Reading the interface of a minibinder, edit by edit

The starting design is a 64-residue minibinder that lays its first strand and its helix against an Hpt domain-containing protein from Lachnospiraceae. Every structure and binding effect described here comes from computation, and none has been measured.

The target sequence: MTQQDKDLLEQNGFDVQGALHRFINNDTLYQQCLNKFLDDASYGQLQEAMKQGDCQAAFREAHTMKGFVSNLGMMELYEAVSAVVEILRTGNMEVSQQMQILDEIYAKDRKILEEIKSHTI

The starting binder: SIELIVTLRVRQPDGDIASEKIIATKDDNGDITVTVIPTSSPIDEYDEPAVDKMVEIFIDILRQ

Predicted complex (target, then binder):
């Protein structure tokens, strides 16, 4: 992971220094975990649970996503998913506005992470 | 032998920080072991899925 990659992430709301501190400055492991985020099923399963009206499953998937993105330093996505988690925690599925914000940030973050992944090939 | 380490930190809604250290190793025989070391501020039940997710990722990385 280059310094330019780290700068791009930080310019886009990632707390790279906080994340690397948690990973004991292991840049390779941090990037491997970011790449695994691209393959992670939690977002797709959250979307499916919302479509099915399954609040308990939606909460479970959103809560998993919250903790995962937090530790990767994805702070914008963390805040968006946290808002969804807190509403779902009460059994309320009226989260369409929060999900729209989450979807926009998720798409932005995927694009950035896919670009950085291409730099290591 | 390969060793992966992270200290997960989760900020609770009340502002407290829960953390656990995850250590995953793959020895020269290809055996994978995962150790989760609790801290003085254990992760609550709502953040346990984040620990499980990171353990799955470390195992997946080591199996590559």
């Amino acid at each position: 992971m280059t310094q330019q990659d780290k700068d791009l992430l930080e310019q886009n709301g990632f707390d790279v220094q906080g994340a690397l501190h948690r990973f004991i400055n292991n840049d390779t492991l941090y990037q491997q975990c970011l790449n695994k985020f691209l393959d992670d099923a939690s977002y797709g399963q959250l979307q499916e649970a919302m479509k099915q009206g399954d609040c308990q499953a939606a909460f479970r998937e959103a809560h998993t996503m919250k903790g995962f993105v937090s530790n990767l330093g994805m702070m914008e996505l963390y805040e968006a998913v946290s808002a969804v988690v807190e509403i779902l925690r009460t059994g309320n599925m009226e989260v369409s506005q929060q999900m729209q914000i989450l979807d926009e940030i998720y798409a932005k973050d995927r694009k950035i992470l896919e670009e950085i992944k291409s730099h290591t090939i | 032998s390969i060793e992966l380490i992270v200290t997960l930190r989760v900020r609770q809604p009340d502002g407290d920080i829960a953390s656990e250290k995850i250590i995953a190793t793959k020895d020269d025989n290809g055996d994978i072991t995962v150790t989760v070391i609790p801290t003085s501020s254990p992760i609550d039940e709502y953040d346990e899925p984040a620990v499980d997710k990171m353990v799955e990722i470390f195992i997946d990385i080591l199996r590559q």

The binder's strand runs past target Arg22, Phe23, Ile24, Leu29 and Asn71, with a backbone-to-backbone hydrogen bond from binder Thr7 to target Arg22. The binder's helix stretches from target Phe59 and His63, across Gly67 and Phe68, to Leu29 and Gln32, and binder Lys53 forms a salt bridge with target Asp40. All edits are to the binder, and each variant is compared with the parent sequence, the best design up to that point.

Q: Isoleucine 61, in the helix, rests against target Gln32. Following the edit of isoleucine 61 to leucine, how does the binder compare with the parent sequence?

A: It is predicted to bind comparably, so the parent stays. Leucine keeps target Gln32 and also reaches Lys36. A hydrophobic side chain of the same size seems to serve equally well.

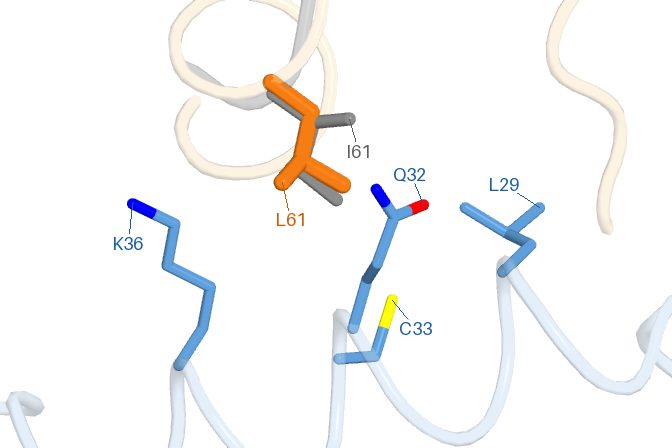
Isoleucine 61 to leucine near target Gln32 and Lys36, with the old side chain gray, the new one orange and the target's residues blue. Dashes in these pictures mark polar contacts in a single prediction; some don't hold up in repeat predictions, and the text doesn't count them.

Q: Leucine 8 touches target Asn71, and isoleucine 57 touches target Lys36 and Phe68. Does changing leucine 8 to histidine and isoleucine 57 to leucine hurt binding?

A: Yes, predicted binding suffers. Leu57 keeps both partners, but His8 has no lasting contact, and neighbouring binder Arg9 loses target Arg22 and Asn71. A loosened strand may be responsible, though neither edit is tested alone.

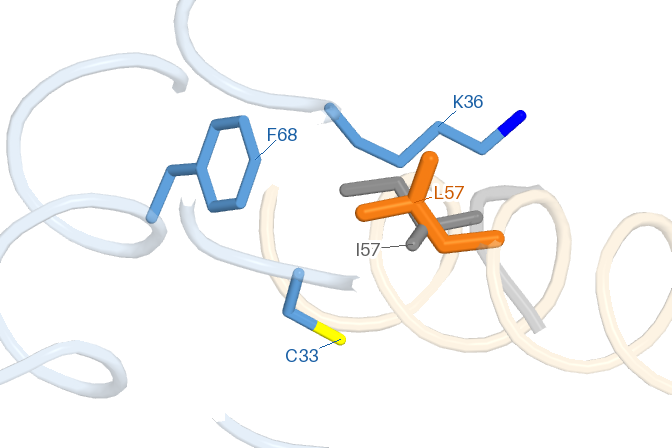
Isoleucine 57 to leucine, beside target Cys33, Lys36 and Phe68.

Q: Lysine 53 pairs with target Asp40 and touches Thr64 and Phe68, while phenylalanine 58 meets target Phe23 and Leu29. Lysine 53 to valine with phenylalanine 58 to tryptophan: keep or toss?

A: Toss; predicted binding is far worse, and the binder cannot be placed reliably. Valine cannot make the salt bridge, and tryptophan may crowd its hydrophobic neighbours. Either could contribute.

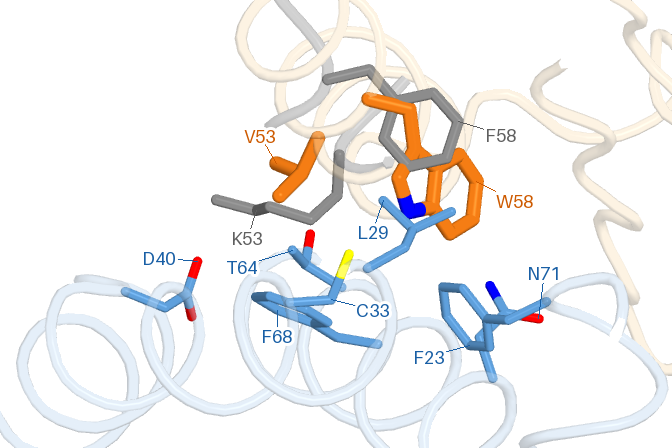
Lysine 53 to valine and phenylalanine 58 to tryptophan, with target Phe23, Leu29, Asp40 and Phe68.

Q: Glutamine 64, the binder's last residue, only grazes target Lys36. Would you estimate that glutamine 64 to tryptophan strengthens, weakens or preserves binding?

A: Weakens it greatly, by this estimate, leaving no trustworthy model of the complex. So faint an original contact does not explain so large a loss.

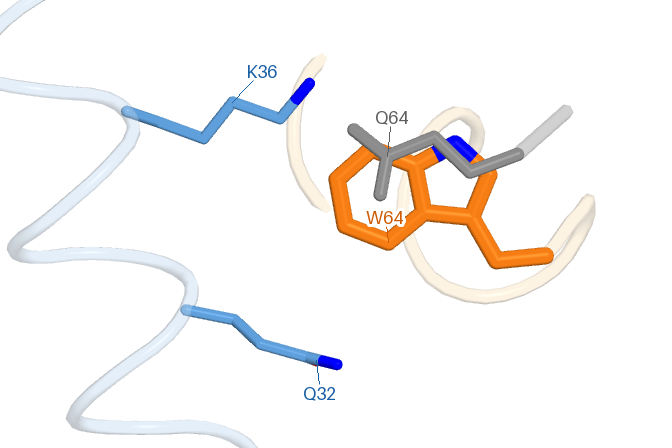
Glutamine 64 to tryptophan, near target Gln32 and Lys36.

Q: Proline 42, in a loop, has no lasting target contact. Tyrosine 46 touches target Phe59 and His63, with a backbone hydrogen bond to the latter. Should we expect proline 42 to lysine with tyrosine 46 to aspartate to leave binding intact?

A: Yes, roughly intact in the prediction, and the parent stays. Lys42 finds no partner. Asp46 gives up target Phe59, keeps the His63 bond and gains a salt bridge with target Arg89, perhaps an even trade.

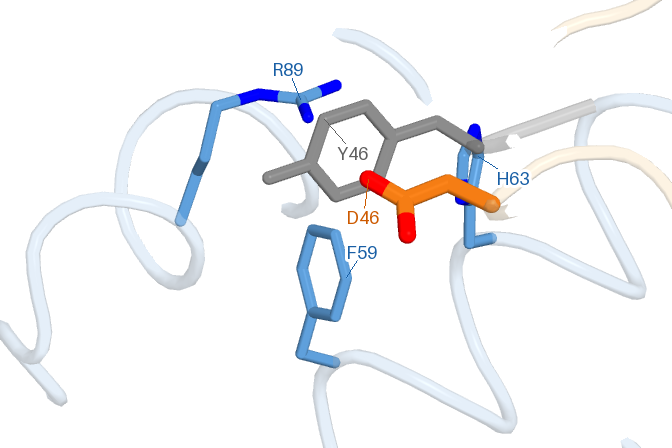
Tyrosine 46 to aspartate, with target Phe59, His63 and Arg89.

Q: On the strand, leucine 4 meets target Leu29 and isoleucine 5 meets target Ile24. After leucine 4 to isoleucine and isoleucine 5 to leucine, how does the binder compare?

A: It is predicted to bind worse. Ile4 still reaches target Leu29, but Leu5 only brushes the target, and binder Phe58 shifts from target Phe23 and Leu29 to Cys33. Moving the side-chain branches may disturb how strand and helix fit together.

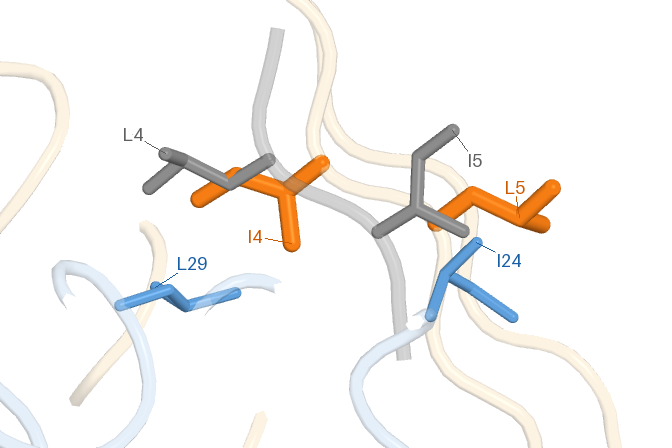
Leucine 4 to isoleucine and isoleucine 5 to leucine, beside target Ile24 and Leu29.

Q: Isoleucine 5 leans on target Ile24, while glutamate 20, on the second strand, has no regular target partner. Does isoleucine 5 to threonine with glutamate 20 to valine hurt binding?

A: No, it is predicted to help, and this variant becomes the parent. Thr5 touches the target only lightly and Val20 makes no lasting contact. Binder Met54 gains target Phe23, while binder Asp47 loses its hydrogen bond to target His63. Both new residues suit strands and might steady the fold, but the credit cannot be divided.

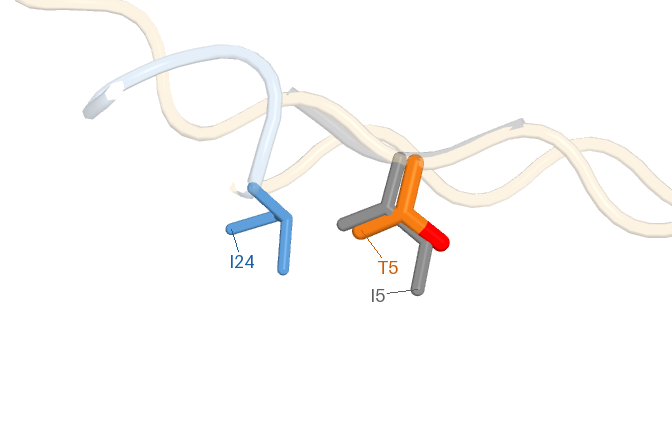
Isoleucine 5 to threonine, next to target Ile24.

Q: Phenylalanine 58 sits by target Leu29, and aspartate 60 just brushes target Lys36. Phenylalanine 58 to tyrosine with aspartate 60 to glutamine: keep or toss?

A: Toss; predicted binding falls sharply, with no dependable bound arrangement. Tyrosine may push a hydroxyl into hydrophobic surroundings, and glutamine removes a negative charge near a target lysine. Their effects cannot be separated.

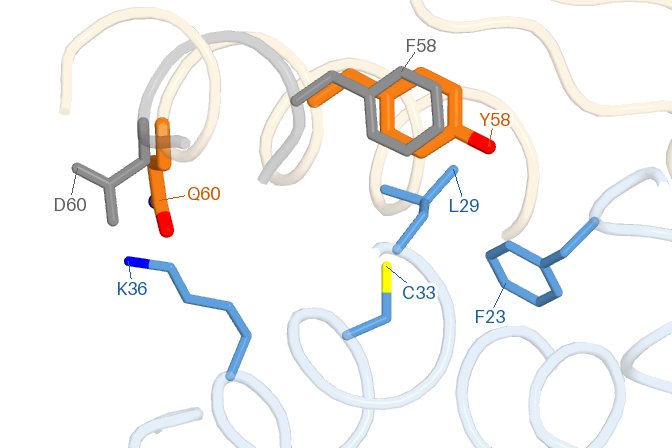
Phenylalanine 58 to tyrosine and aspartate 60 to glutamine, with target Phe23, Leu29, Cys33 and Lys36.

Q: Leucine 4 contacts target Leu29, and lysine 53 contacts target Asp40 and Phe68. What is your best estimate for leucine 4 to phenylalanine with lysine 53 to methionine?

A: It weakens binding severely, by this estimate, and the binder's placement becomes uncertain. Methionine has nearly lysine's reach but no charge. Both variants that remove Lys53 fare badly, which suggests the salt bridge matters, though each also adds bulk elsewhere.

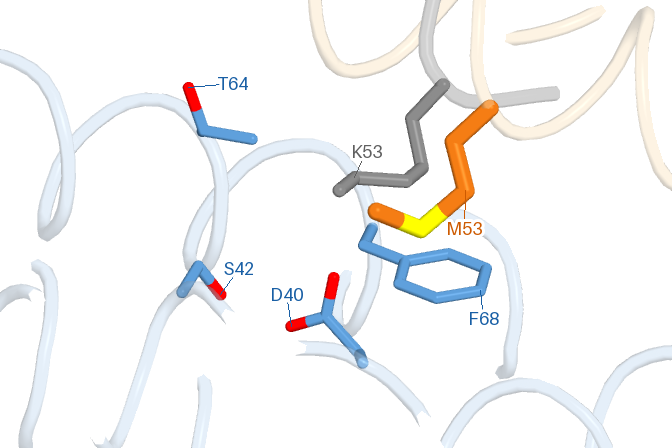
Lysine 53 to methionine, with target Asp40, Ser42, Thr64 and Phe68.

Q: Threonine 7 bonds backbone to backbone with target Arg22. Arginine 9 lies against that same arginine and has a backbone hydrogen bond to target Asn71. Should threonine 7 to isoleucine with arginine 9 to glutamate leave binding intact, or change it?

A: Change it for the better, in the prediction, and both edits carry forward. The backbone bonds survive, Ile7 adds contact with target Ile24, and Glu9 forms a salt bridge with target Arg22. Binder Asp47 and Lys53 also gain hydrogen bonds to target His63 and Ser42, respectively. The added hydrophobic contact or the charge pairing could be helping.

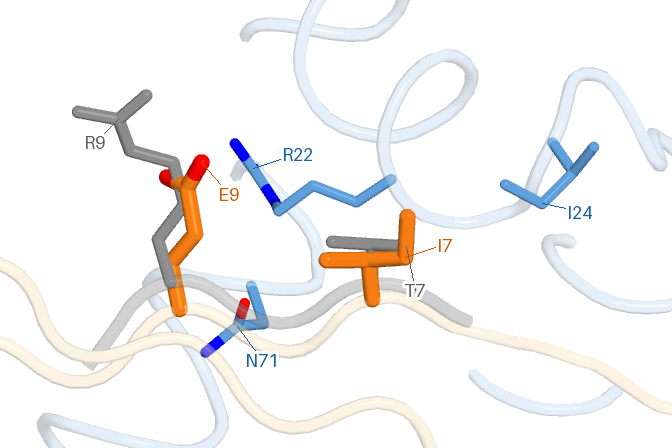
Threonine 7 to isoleucine and arginine 9 to glutamate, with target Arg22, Ile24 and Asn71.

Q: Isoleucine 61 still rests against target Gln32. Following isoleucine 61 to valine, how does the binder compare?

A: It is predicted to bind far worse. Valine still touches target Gln32, and binder Lys53 loses its bond to target Ser42. Since leucine is tolerated, side-chain size may matter here, but the contacts hardly account for such a drop.

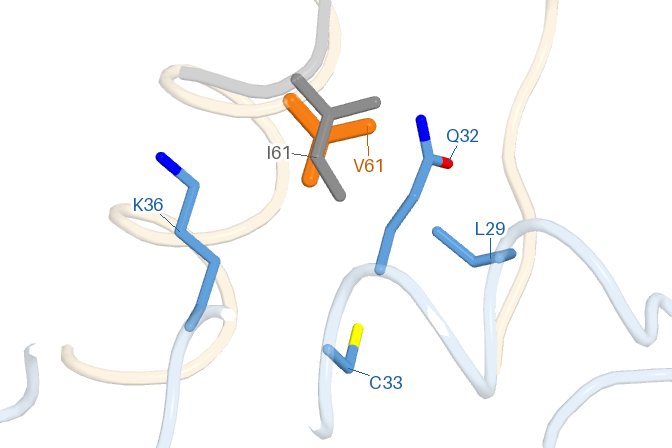
Isoleucine 61 to valine, near target Leu29, Gln32, Cys33 and Lys36.

Q: Glutamate 9 has its salt bridge with target Arg22 and its backbone bond to target Asn71. Does glutamate 9 to lysine hurt binding?

A: No, it is predicted to be essentially neutral, and the parent keeps glutamate. Lysine loses the salt bridge but still lies along target Arg22 and keeps the backbone bond. Charge seems to matter little here, hinting that the earlier gain owes more to Ile7.

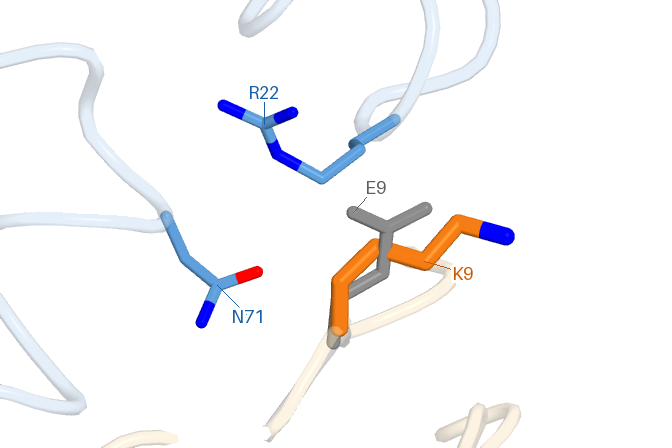
Glutamate 9 to lysine, beside target Arg22 and Asn71.

Q: Leucine 8 touches target Asn71, and tyrosine 46 touches target Phe59 and His63. Leucine 8 to glutamine with tyrosine 46 to methionine: keep or toss?

A: Either; predicted binding is about the same, so the parent stands. Gln8 hydrogen-bonds to target Asn71, while binder Glu9 loses its bond there. Met46 keeps target Phe59 and the backbone bond to His63. That bond survives with aspartate too, which may explain this position's tolerance.

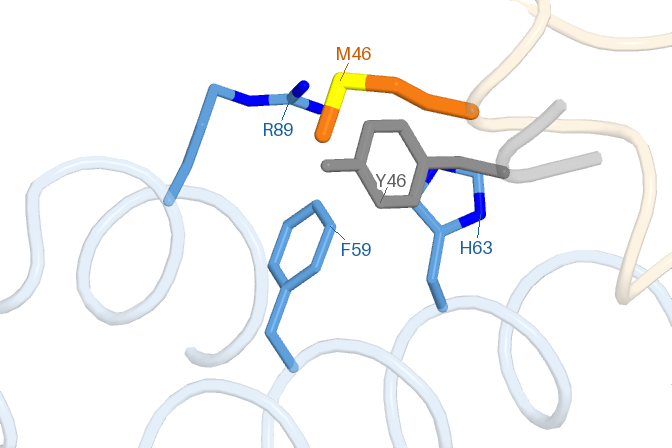
Tyrosine 46 to methionine, with target Phe59, His63 and Arg89.

Q: Serine 40 lies in a binder loop with no lasting target contact. Would you estimate that serine 40 to glycine strengthens, weakens or preserves binding?

A: Strengthens it, by this estimate, and glycine joins the parent sequence. It makes no contact either, so the interface offers no explanation. Glycine's backbone freedom may let the loop turn more easily.

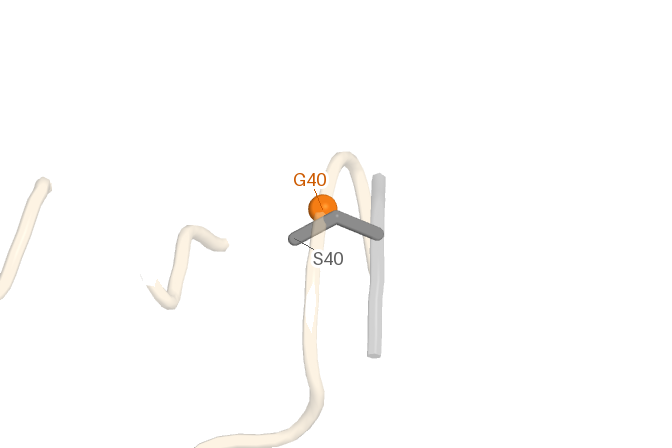
Serine 40 to glycine, with no target residue close enough to be drawn.

Q: Proline 49, early in the helix, touches target Thr64. Should we expect proline 49 to alanine to leave binding intact, or change it?

A: Change it for the worse, according to the prediction. Alanine still touches target Thr64, but binder Tyr46 loses its backbone bond to target His63. Proline's rigid ring may hold the start of the helix in position.

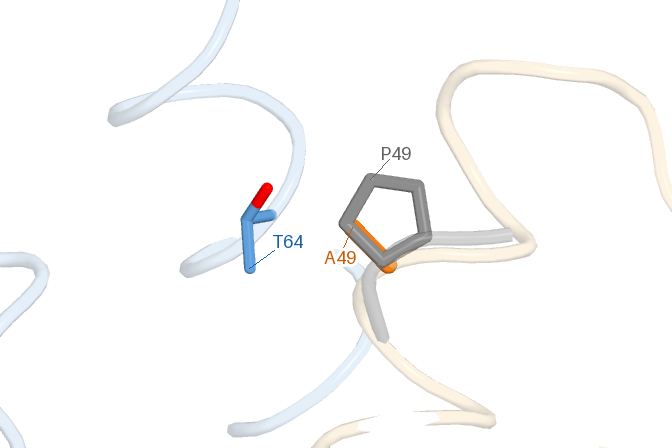
Proline 49 to alanine, next to target Thr64.

Q: Isoleucine 57 meets target Lys36 and Phe68, and phenylalanine 58 now meets target Phe23, Leu29 and Cys33. After isoleucine 57 to methionine and phenylalanine 58 to tryptophan, how does the binder compare?

A: It is predicted to bind much worse. Met57 adds target Cys33, but Trp58 only skims its neighbours, and binder Val6, Tyr46 and Pro49 lose contacts. The edits together may shift the binder out of its seat.

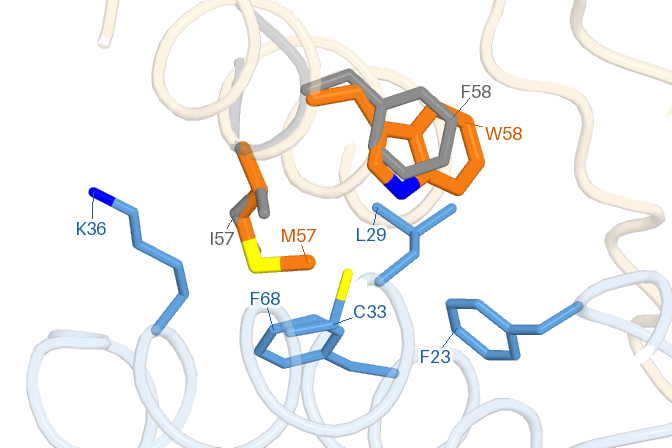
Isoleucine 57 to methionine and phenylalanine 58 to tryptophan, with target Phe23, Leu29, Cys33, Lys36 and Phe68.

Q: Alanine 50, in the helix, faces target Gly67. Does alanine 50 to leucine hurt binding?

A: No, it is predicted to help, and this variant becomes the parent. Leucine keeps target Gly67 and reaches Phe68. Glycine has no side chain, so leucine probably fills the room above it. The gain comes even though binder Pro49 loses target Thr64 and binder Phe58 loses target Phe23 and Cys33.

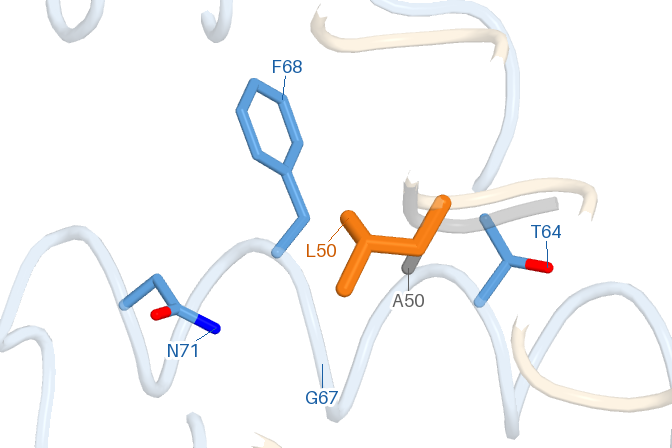
Alanine 50 to leucine, with target Thr64, Gly67, Phe68 and Asn71.

Q: Glutamate 9 engages target Arg22 and Asn71, and phenylalanine 58 touches target Leu29. Glutamate 9 to glutamine with phenylalanine 58 to tryptophan: keep or toss?

A: Toss; predicted binding worsens. Gln9 loses the salt bridge, and Trp58 adds target Phe23 and Cys33 while binder Met54 loses target Phe23. Because position 9 tolerates lysine, tryptophan is the likelier cause, perhaps by crowding Met54.

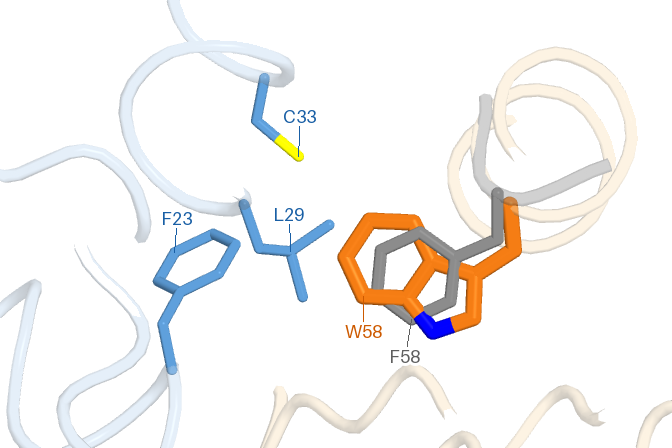
Phenylalanine 58 to tryptophan, beside target Phe23, Leu29 and Cys33.

Q: Valine 10 has no regular target partner, and isoleucine 61 touches target Gln32. What is your best estimate for valine 10 to asparagine with isoleucine 61 to glutamine?

A: It weakens binding, by this estimate. Gln61 gains a hydrogen bond to target Gln32, and Asn10 finds no partner. The bond may not repay the loss of a hydrophobic side chain, or asparagine may unsettle the strand.

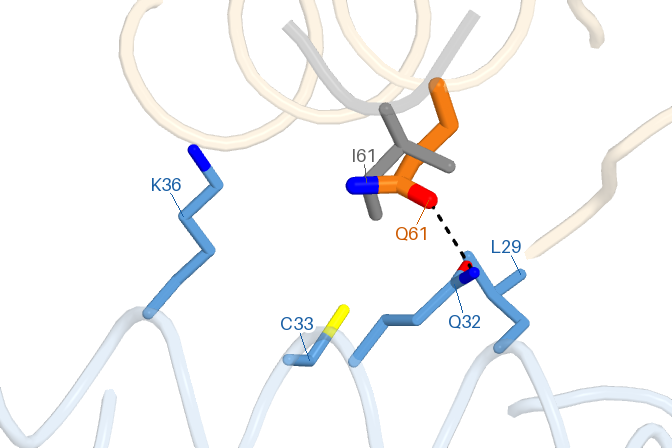
Isoleucine 61 to glutamine, near target Leu29, Gln32, Cys33 and Lys36.

The best design overall carries isoleucine 5 to threonine, threonine 7 to isoleucine, arginine 9 to glutamate, glutamate 20 to valine, serine 40 to glycine and alanine 50 to leucine. It is predicted to bind far better than the start, with a confidently modelled interface.

Its sequence: SIELTVILEVRQPDGDIASVKIIATKDDNGDITVTVIPTGSPIDEYDEPLVDKMVEIFIDILRQ

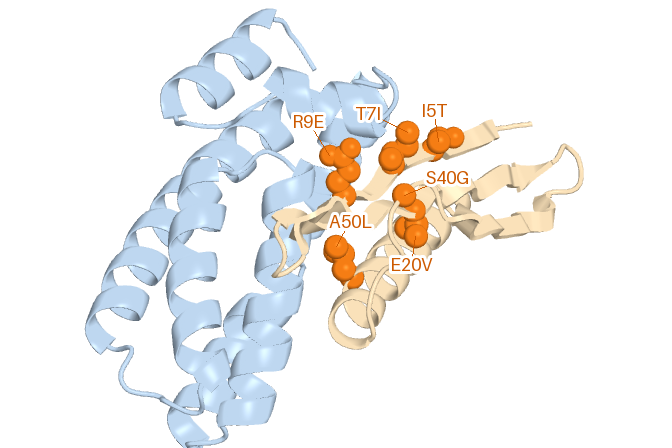
The whole final complex, with the target pale blue, the binder pale orange and the side chains that differ from the start as orange spheres.

So what does this target want? The predictions favor a binder strand that bonds through its backbone to target Arg22, with Leu4, Val6 and Ile7 covering target Leu29, Phe23 and Ile24, and Leu8 against target Asn71. Binder position 9 accepts a long side chain of either charge, and position 46 accepts varied side chains that preserve the backbone bond to target His63.

Along the binder's helix, they favor proline at 49, leucine at 50 over target Gly67 and Phe68, lysine at 53 for target Asp40, and hydrophobic Met54 and Ile57 around target Phe68. Position 58 does best with phenylalanine against target Leu29, and 61 with isoleucine or leucine against target Gln32. Away from the interface, glycine is favored at 40.

The predictions argue against alanine at binder position 49, valine at 61 and tryptophan at 64. With less certainty, because those edits come in pairs, they also argue against removing the charge at 53, enlarging the ring at 58 and making 61 polar.